# Recognition of a histidine-containing phosphotransfer protein by a minibinder

The target is a histidine-containing phosphotransfer protein from Brassiceae.

Target sequence: MDAHVAQLQMQYRNYILSLYQQGFLDDQFTELKSLQDDGSPDFVAEVLSLFFDDCVKLVGNMARALDQTGTVDFSQVGANVHQLKGSSSSVGAKRVKGLCINFKELCEAKNYEGCVRCLQQVDIEYKTLKAKLQDMFNLEKQIVQAGGIVPQVDIN

Starting minibinder: DDEEELEATMLALALLIEFMADFIREIKASGGGGGDDEEVYKPMYRLLIQMFMEVMYLLMEEASDEEDKEELREMLEEAKELLKELKKLQ

Computed backbone of the complex, before any changes:
Amino acid sequence: MDAHVAQLQMQYRNYILSLYQQGFLDDQFTELKSLQDDGSPDFVAEVLSLFFDDCVKLVGNMARALDQTGTVDFSQVGANVHQLKGSSSSVGAKRVKGLCINFKELCEAKNYEGCVRCLQQVDIEYKTLKAKLQDMFNLEKQIVQAGGIVPQVDIN
Amino acid sequence: DDEEELEATMLALALLIEFMADFIREIKASGGGGGDDEEVYKPMYRLLIQMFMEVMYLLMEEASDEEDKEELREMLEEAKELLKELKKLQ
Repeated sequence: MDAHVAQLQMQYRNYILSLYQQGFLDDQFTELKSLQDDGSPDFVAEVLSLFFDDCVKLVGNMARALDQTGTVDFSQVGANVHQLKGSSSSVGAKRVKGLCINFKELCEAKNYEGCVRCLQQVDIEYKTLKAKLQDMFNLEKQIVQAGGIVPQVDIN
Repeated sequence: DDEEELEATMLALALLIEFMADFIREIKASGGGGGDDEEVYKPMYRLLIQMFMEVMYLLMEEASDEEDKEELREMLEEAKELLKELKKLQ
């Protein structure tokens, strides 16, 4: 039975490393994880939940602003992108942050078609990240249910 | 100028965190809201996490002065402690 916990822990370590290797997460996610302790065991999950709620809200607001008939308010779209960049940076969502940096430039240039394409990419990337992190939390749950402890993963 | 904008933002966040701290202390002093105020606790918890994320963003991306960084680190610890206190009230 200890071998089952060790197998799950190895799967978890490999999964976390793959998220960094593929660029889904950066070192800020490591910092976020380090703030979780026994007094706040759900801290990371709760921060990520609010991050994804923000993604839904901000992407929706930008989609509506870009879909308006008449003049697009690129200043409002840029403000939403700036907020999303901040949230992404805070949780270590590296791919989403990178898209936001590019998106800000497109807003400044008033490049409507570029903004629409970049927003579609943002929508895909945050949803992909959410699914990846749900799989991470499912592995953590399996480790705990098997009587193990979720290990810290040393990225370097 | 950019430094003045950063420090004004830091002041606003610090005042909001102190306001939240005062509010949580008042709830605890009145015997706790029990479960009937979940509609109040959820928005408060969400707001505290948003303030925590904003302080973290400023620490990582905007602050360059060590005094500002140390103040932001203190604000992170304050926000984290308030999140723990609010979680206990649920």

All structures and changes in binding described here are computed predictions, not experimental measurements.

## The acidic rim and the neighbouring helices

The first design, F52→I + K87→R, is predicted to bind about as well as the starting binder. In the binder's second helix, I52 keeps the phenylalanine's contact with target F43 but loses target L35, which binder L76 now touches. In the third helix, R87 retains the salt bridge to target E46 and adds one to D42, with no net benefit. The starting sequence remains the working design.

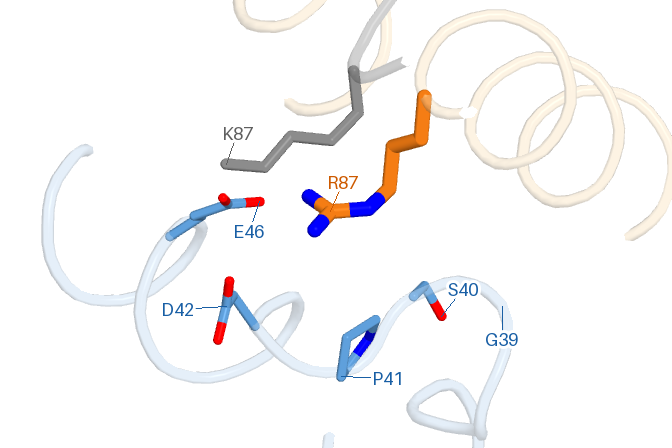
K87→R near target D42 and E46, with the old side chain in gray, the new one in orange and target residues in blue. Only one of the repeated predictions is pictured each time, with dashes for its possible hydrogen bonds; the text counts only contacts that most of the models share.

R46→L + K84→A leaves the predicted stability of the complex essentially unchanged, and is not kept. Leucine only grazes target L50, against which the arginine lay, and alanine exchanges a salt bridge to target D37 for contact with G39. Neither original side chain seems essential at this stage.

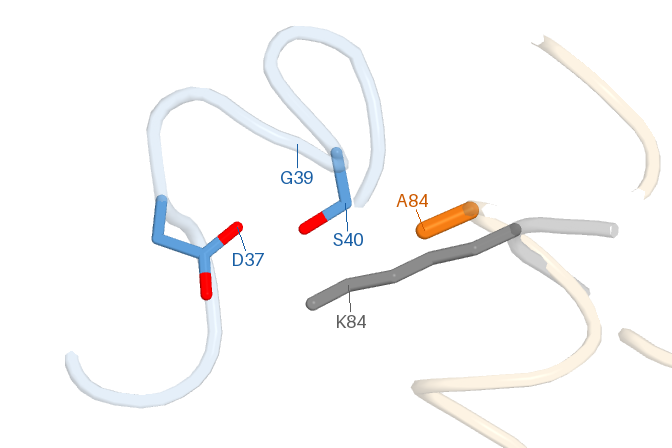
K84→A beside target D37, G39 and S40.

V40→A + Y57→Q also makes no appreciable difference to predicted binding and is set aside. Binder position 40 has no lasting contact with the target either way, and glutamine rests on target G86 as tyrosine did, suggesting that this contact does not need a ring.

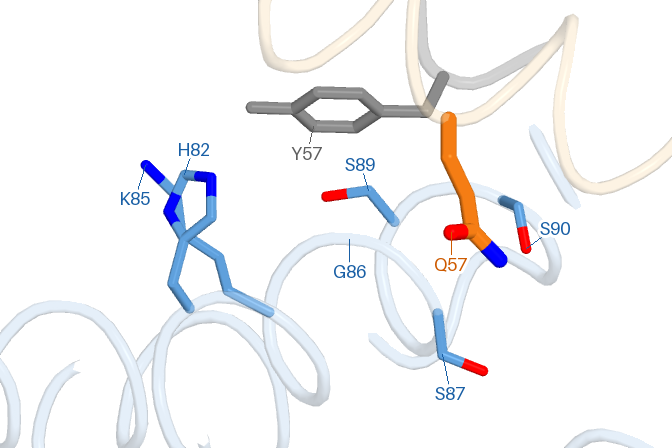
Y57→Q near target H82, G86, S87 and S90.

Q50→R + M53→L is predicted to stabilize the complex and becomes the working design. Where the glutamine had no persistent partner, R50 lies against target L50 and forms a salt bridge with D54. Arginine suits a greasy patch beside an acid, since it carries its charge on a long hydrocarbon stem. L53 keeps the methionine's contact with target V47 but loses the packing and backbone hydrogen bond to S90. The new bridge is a plausible source of the gain, though neither mutation is tested alone.

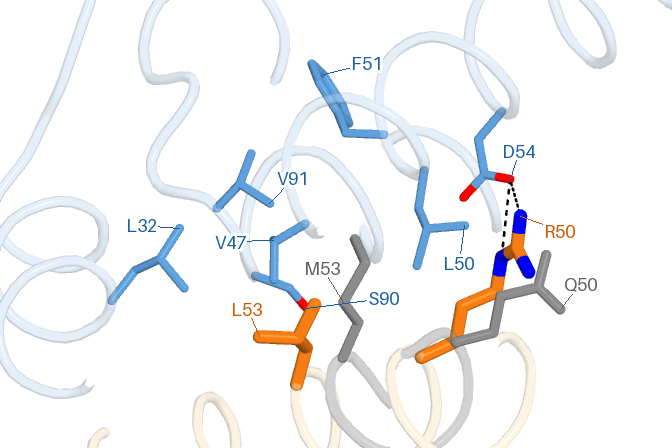
M53→L and Q50→R with target V47, L50, D54 and S90.

## The binder's third helix and the target's D37 loop

With R73→N + K84→T, the binder is predicted to bind worse, and the pair is dropped. Asparagine gives up the arginine's salt bridge to target E31. Threonine loses the bridge to target D37 and only brushes G39 and S40. Since alanine was tolerated at position 84, the loss of R73 may matter more.

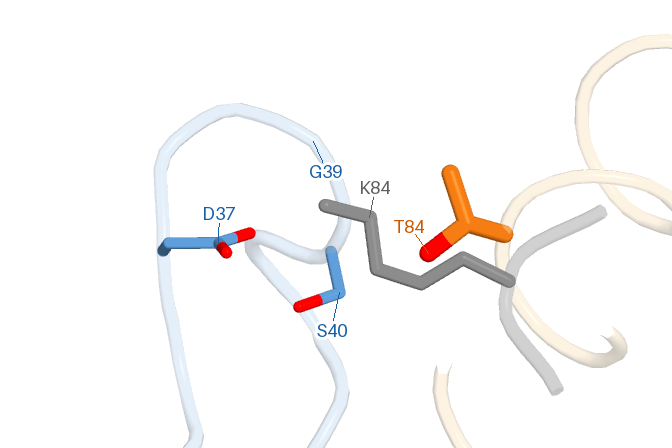
K84→T beside target D37, G39 and S40.

Y45→I + R73→Y is predicted to destabilize the complex severely and is discarded. It removes the groups that formed a hydrogen bond to target E46 and a salt bridge to target E31. No reliable bound arrangement emerges, so the new contacts cannot be read or the damage assigned to either mutation.

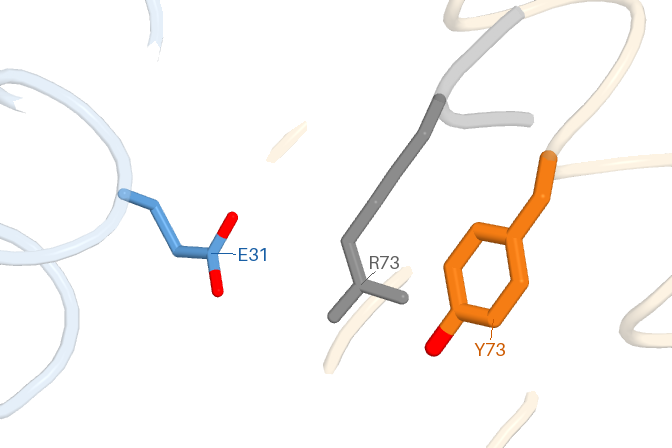
R73→Y near target E31.

The design carrying R50→H + K80→Y is predicted to bind worse and is not retained. Histidine, shorter and mostly neutral, scarcely reaches target L50 and D54. Y80 preserves the lysine's hydrogen bond to the backbone of target L35, replaces the D37 salt bridge with a hydrogen bond, and lies against S40 and F43. Because position 80 stays well engaged, the loss of R50 is the likelier cause.

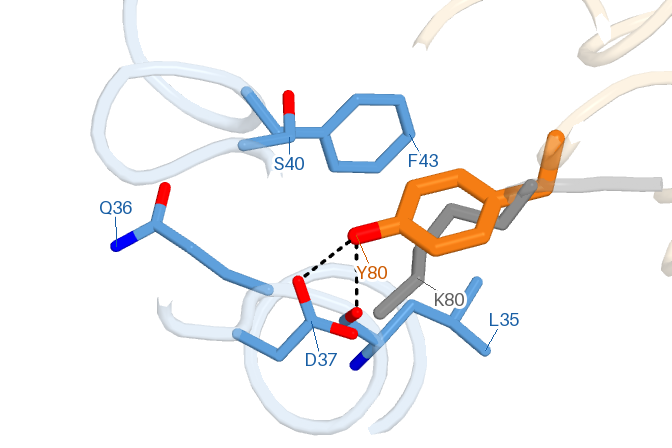
K80→Y among target L35, D37, S40 and F43.

F52→W + K80→H is predicted to bind better, and both mutations enter the working design. The larger ring of W52 covers target L32 as well as L35 and F43. H80 gives up the salt bridge to target D37, but keeps its contacts with L35 and F43 and gains a hydrogen bond to S40. Fuller coverage of the hydrophobic patch probably helps, although the binder also shifts on the target, changing contacts elsewhere.

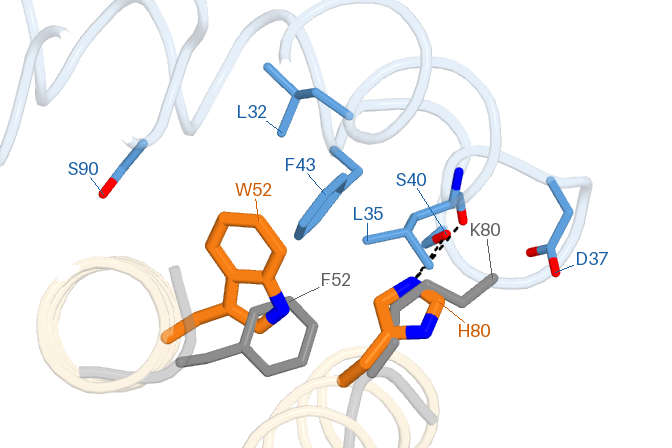
K80→H and F52→W with target L32, L35, S40 and F43.

## The second helix and the hydrophobic centre

E61→D + K84→Y is predicted to destabilize the complex greatly and goes no further. Binder E61 had formed a salt bridge with target K85 and a hydrogen bond with S89, while binder K84 paired with D37. Aspartate may be too short, or tyrosine too bulky beside the loop, but without a dependable model of the complex these remain conjectures.

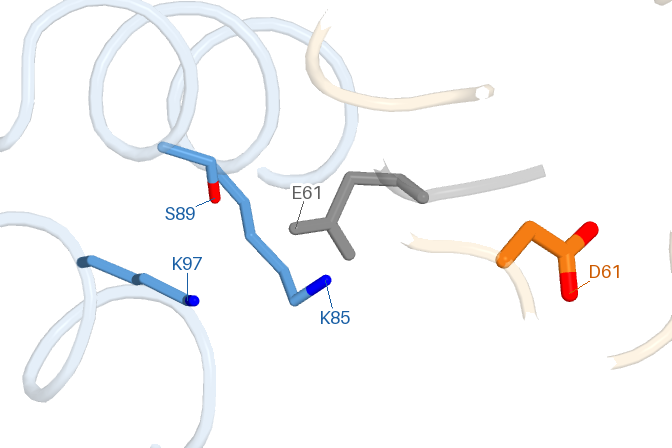
E61→D, laid onto the earlier design's pose, near target K85, S89 and K97.

For W52→A + E62→I, the prediction is worse binding, so the working design stands. Alanine loses the tryptophan's hold on target L32, L35 and F43, and isoleucine cannot make the glutamate's hydrogen bond to target H82. Binder M56 and L76 pick up contacts with the vacated patch, apparently without making up the loss.

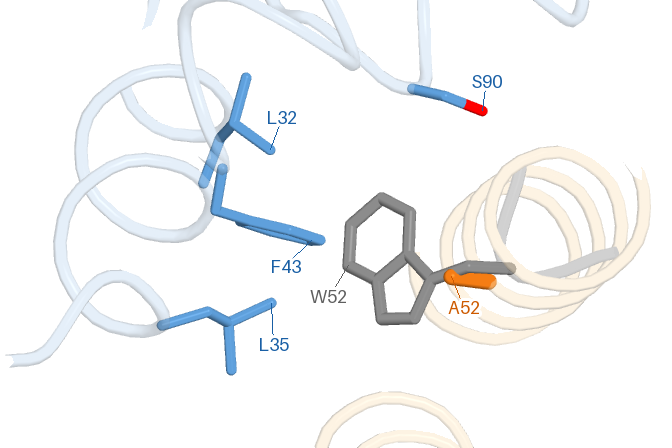
W52→A facing target L32, L35 and F43.

R46→I + L53→V is predicted to destabilize the complex and is left behind. Binder R46, which by now forms a salt bridge with target D53, gives way to a side chain that hardly meets L50. V53 gains a backbone hydrogen bond to target S90 but no longer reaches V47 or L50. Both new residues branch close to the backbone, which generally suits a helix less well and may add to the cost.

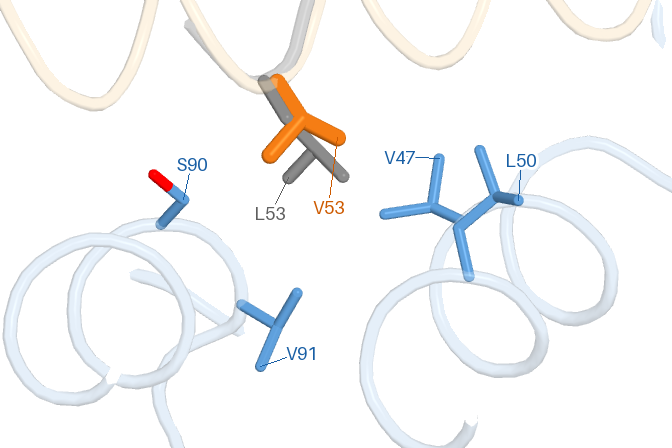
L53→V near target V47, L50 and S90.

## Around the target's Q28 and S90

M56→K + M60→L is predicted to bind better and is carried forward. K56 rests on target S90 as the methionine did, while its amino group adds a hydrogen bond to Q28 and a salt bridge to E31. L60 keeps the previous contacts with target Q28 and S89. The contacts thus point to lysine, which serves both the packing and the polar neighbours, though leucine may also contribute.

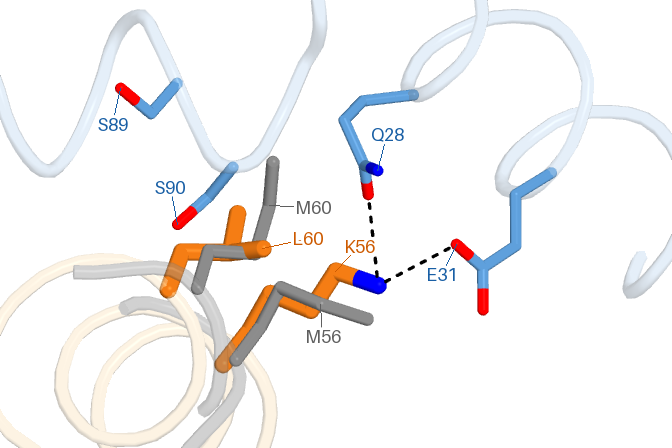
M60→L and M56→K with target Q28, E31, S89 and S90.

The combination I49→A + Y57→I is predicted to stabilize the complex and becomes the working design. Alanine keeps contact with target E46 but withdraws from F43, V47 and L50. I57 loses the tyrosine's hydrogen bond to target H82, retains G86 and the backbone hydrogen bond to S90, and adds packing on S87. Meanwhile, binder R46 gains a salt bridge to target E46 and a hydrogen bond to S49. Smaller side chains may let the helix settle more favorably, but the lost contacts make the gain hard to explain.

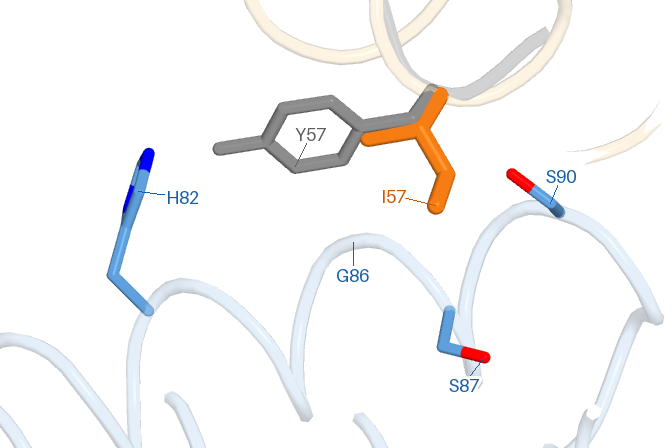
Y57→I near target H82, G86, S87 and S90.

W52→F + I57→N is predicted to bind worse and is not adopted. Phenylalanine still covers target L32, L35 and F43, but misses V47, which the tryptophan now reaches. Asparagine keeps target G86 and the backbone hydrogen bond to S90 while losing S87. Both changes reduce nonpolar coverage, a likely reason for the decline.

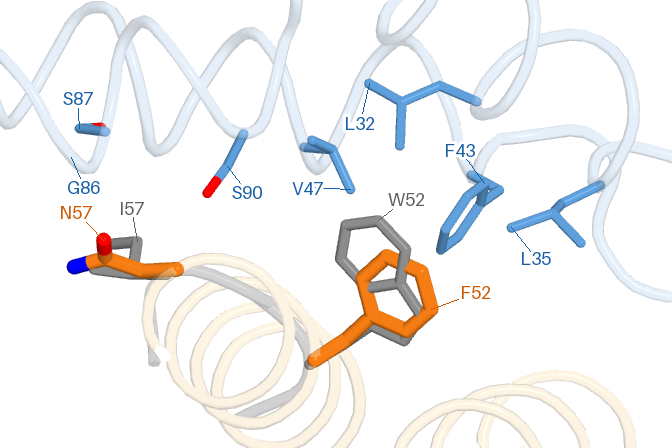
W52→F and I57→N with target L32, L35, F43, V47, G86 and S87.

## The polar edges of the interface

D1→G + K87→R has no clear effect on predicted binding, and the working design is unchanged. The binder's first residue makes no sustained contact in either form. R87 keeps contact with target P41 and adds G39, but loses the salt bridge to D42. As before, arginine shows no evident advantage here.

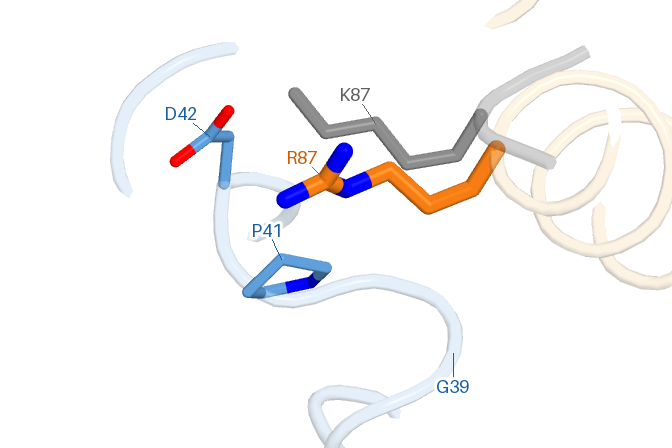
K87→R beside target G39, P41 and D42.

R46→E + E62→I is predicted to destabilize the complex and is rejected. The arginine's salt bridges to target E46 and D53 vanish, along with its hydrogen bond to S49, and the new glutamate puts negative charge next to target E46. I62 again loses the hydrogen bond to target H82. Charge repulsion is a reasonable explanation, but E62→I appears in another design predicted to bind worse and may share the blame.

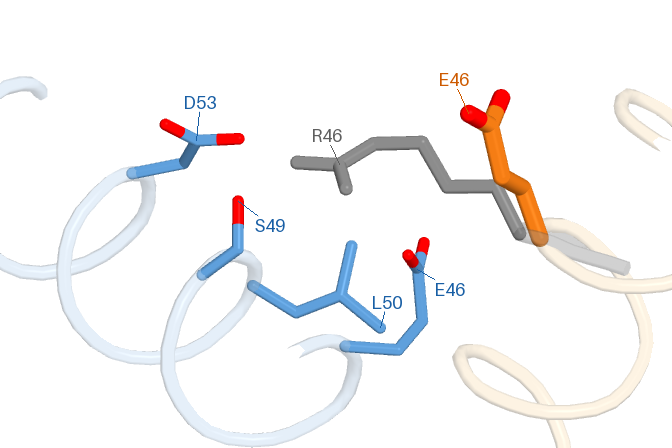
R46→E near target E46, S49, L50 and D53.

## What the target asks of a binder

The best design overall carries I49→A + Q50→R + F52→W + M53→L + M56→K + Y57→I + M60→L + K80→H. It is predicted to bind far better than the starting binder, with a confidently modelled interface.

Final minibinder: DDEEELEATMLALALLIEFMADFIREIKASGGGGGDDEEVYKPMYRLLARMWLEVKILLLEEASDEEDKEELREMLEEAHELLKELKKLQ

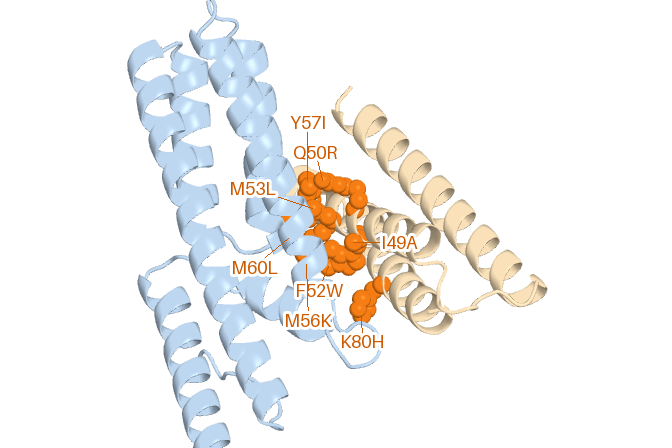
The whole final complex, with the target in pale blue, the binder in pale orange and side chains that differ from the start as orange spheres.

The predictions favor a hydrophobic centre surrounded by matched charges, although every mutation was judged alongside another. At binder position 52 they favor tryptophan, spanning target L32, L35, F43 and V47. H80 and L83 help cover F43, and H80 also hydrogen-bonds to the L35 backbone and S40. Aliphatic I57 and L60 suit the small residues around target G86 and S90, while leucine serves at 53 and alanine suffices at 49.

The target's acids favor long, positive side chains: binder R46 for E46 and D53, R50 for D54, and K56 for E31. Binder Y45 and R73 are best left in place, whereas positions 84 and 87 tolerate some substitution. Near target H82, K85 and S89 the preference reverses, toward the binder's glutamates at 61 and 62.

The predictions argue against shrinking the hydrophobic side chains at 52 and 53, shortening those that must reach a charged partner, and placing an acid opposite target E46. Tyrosine at 73 or 84 also warrants caution, since each belongs to a design with a large predicted loss of binding.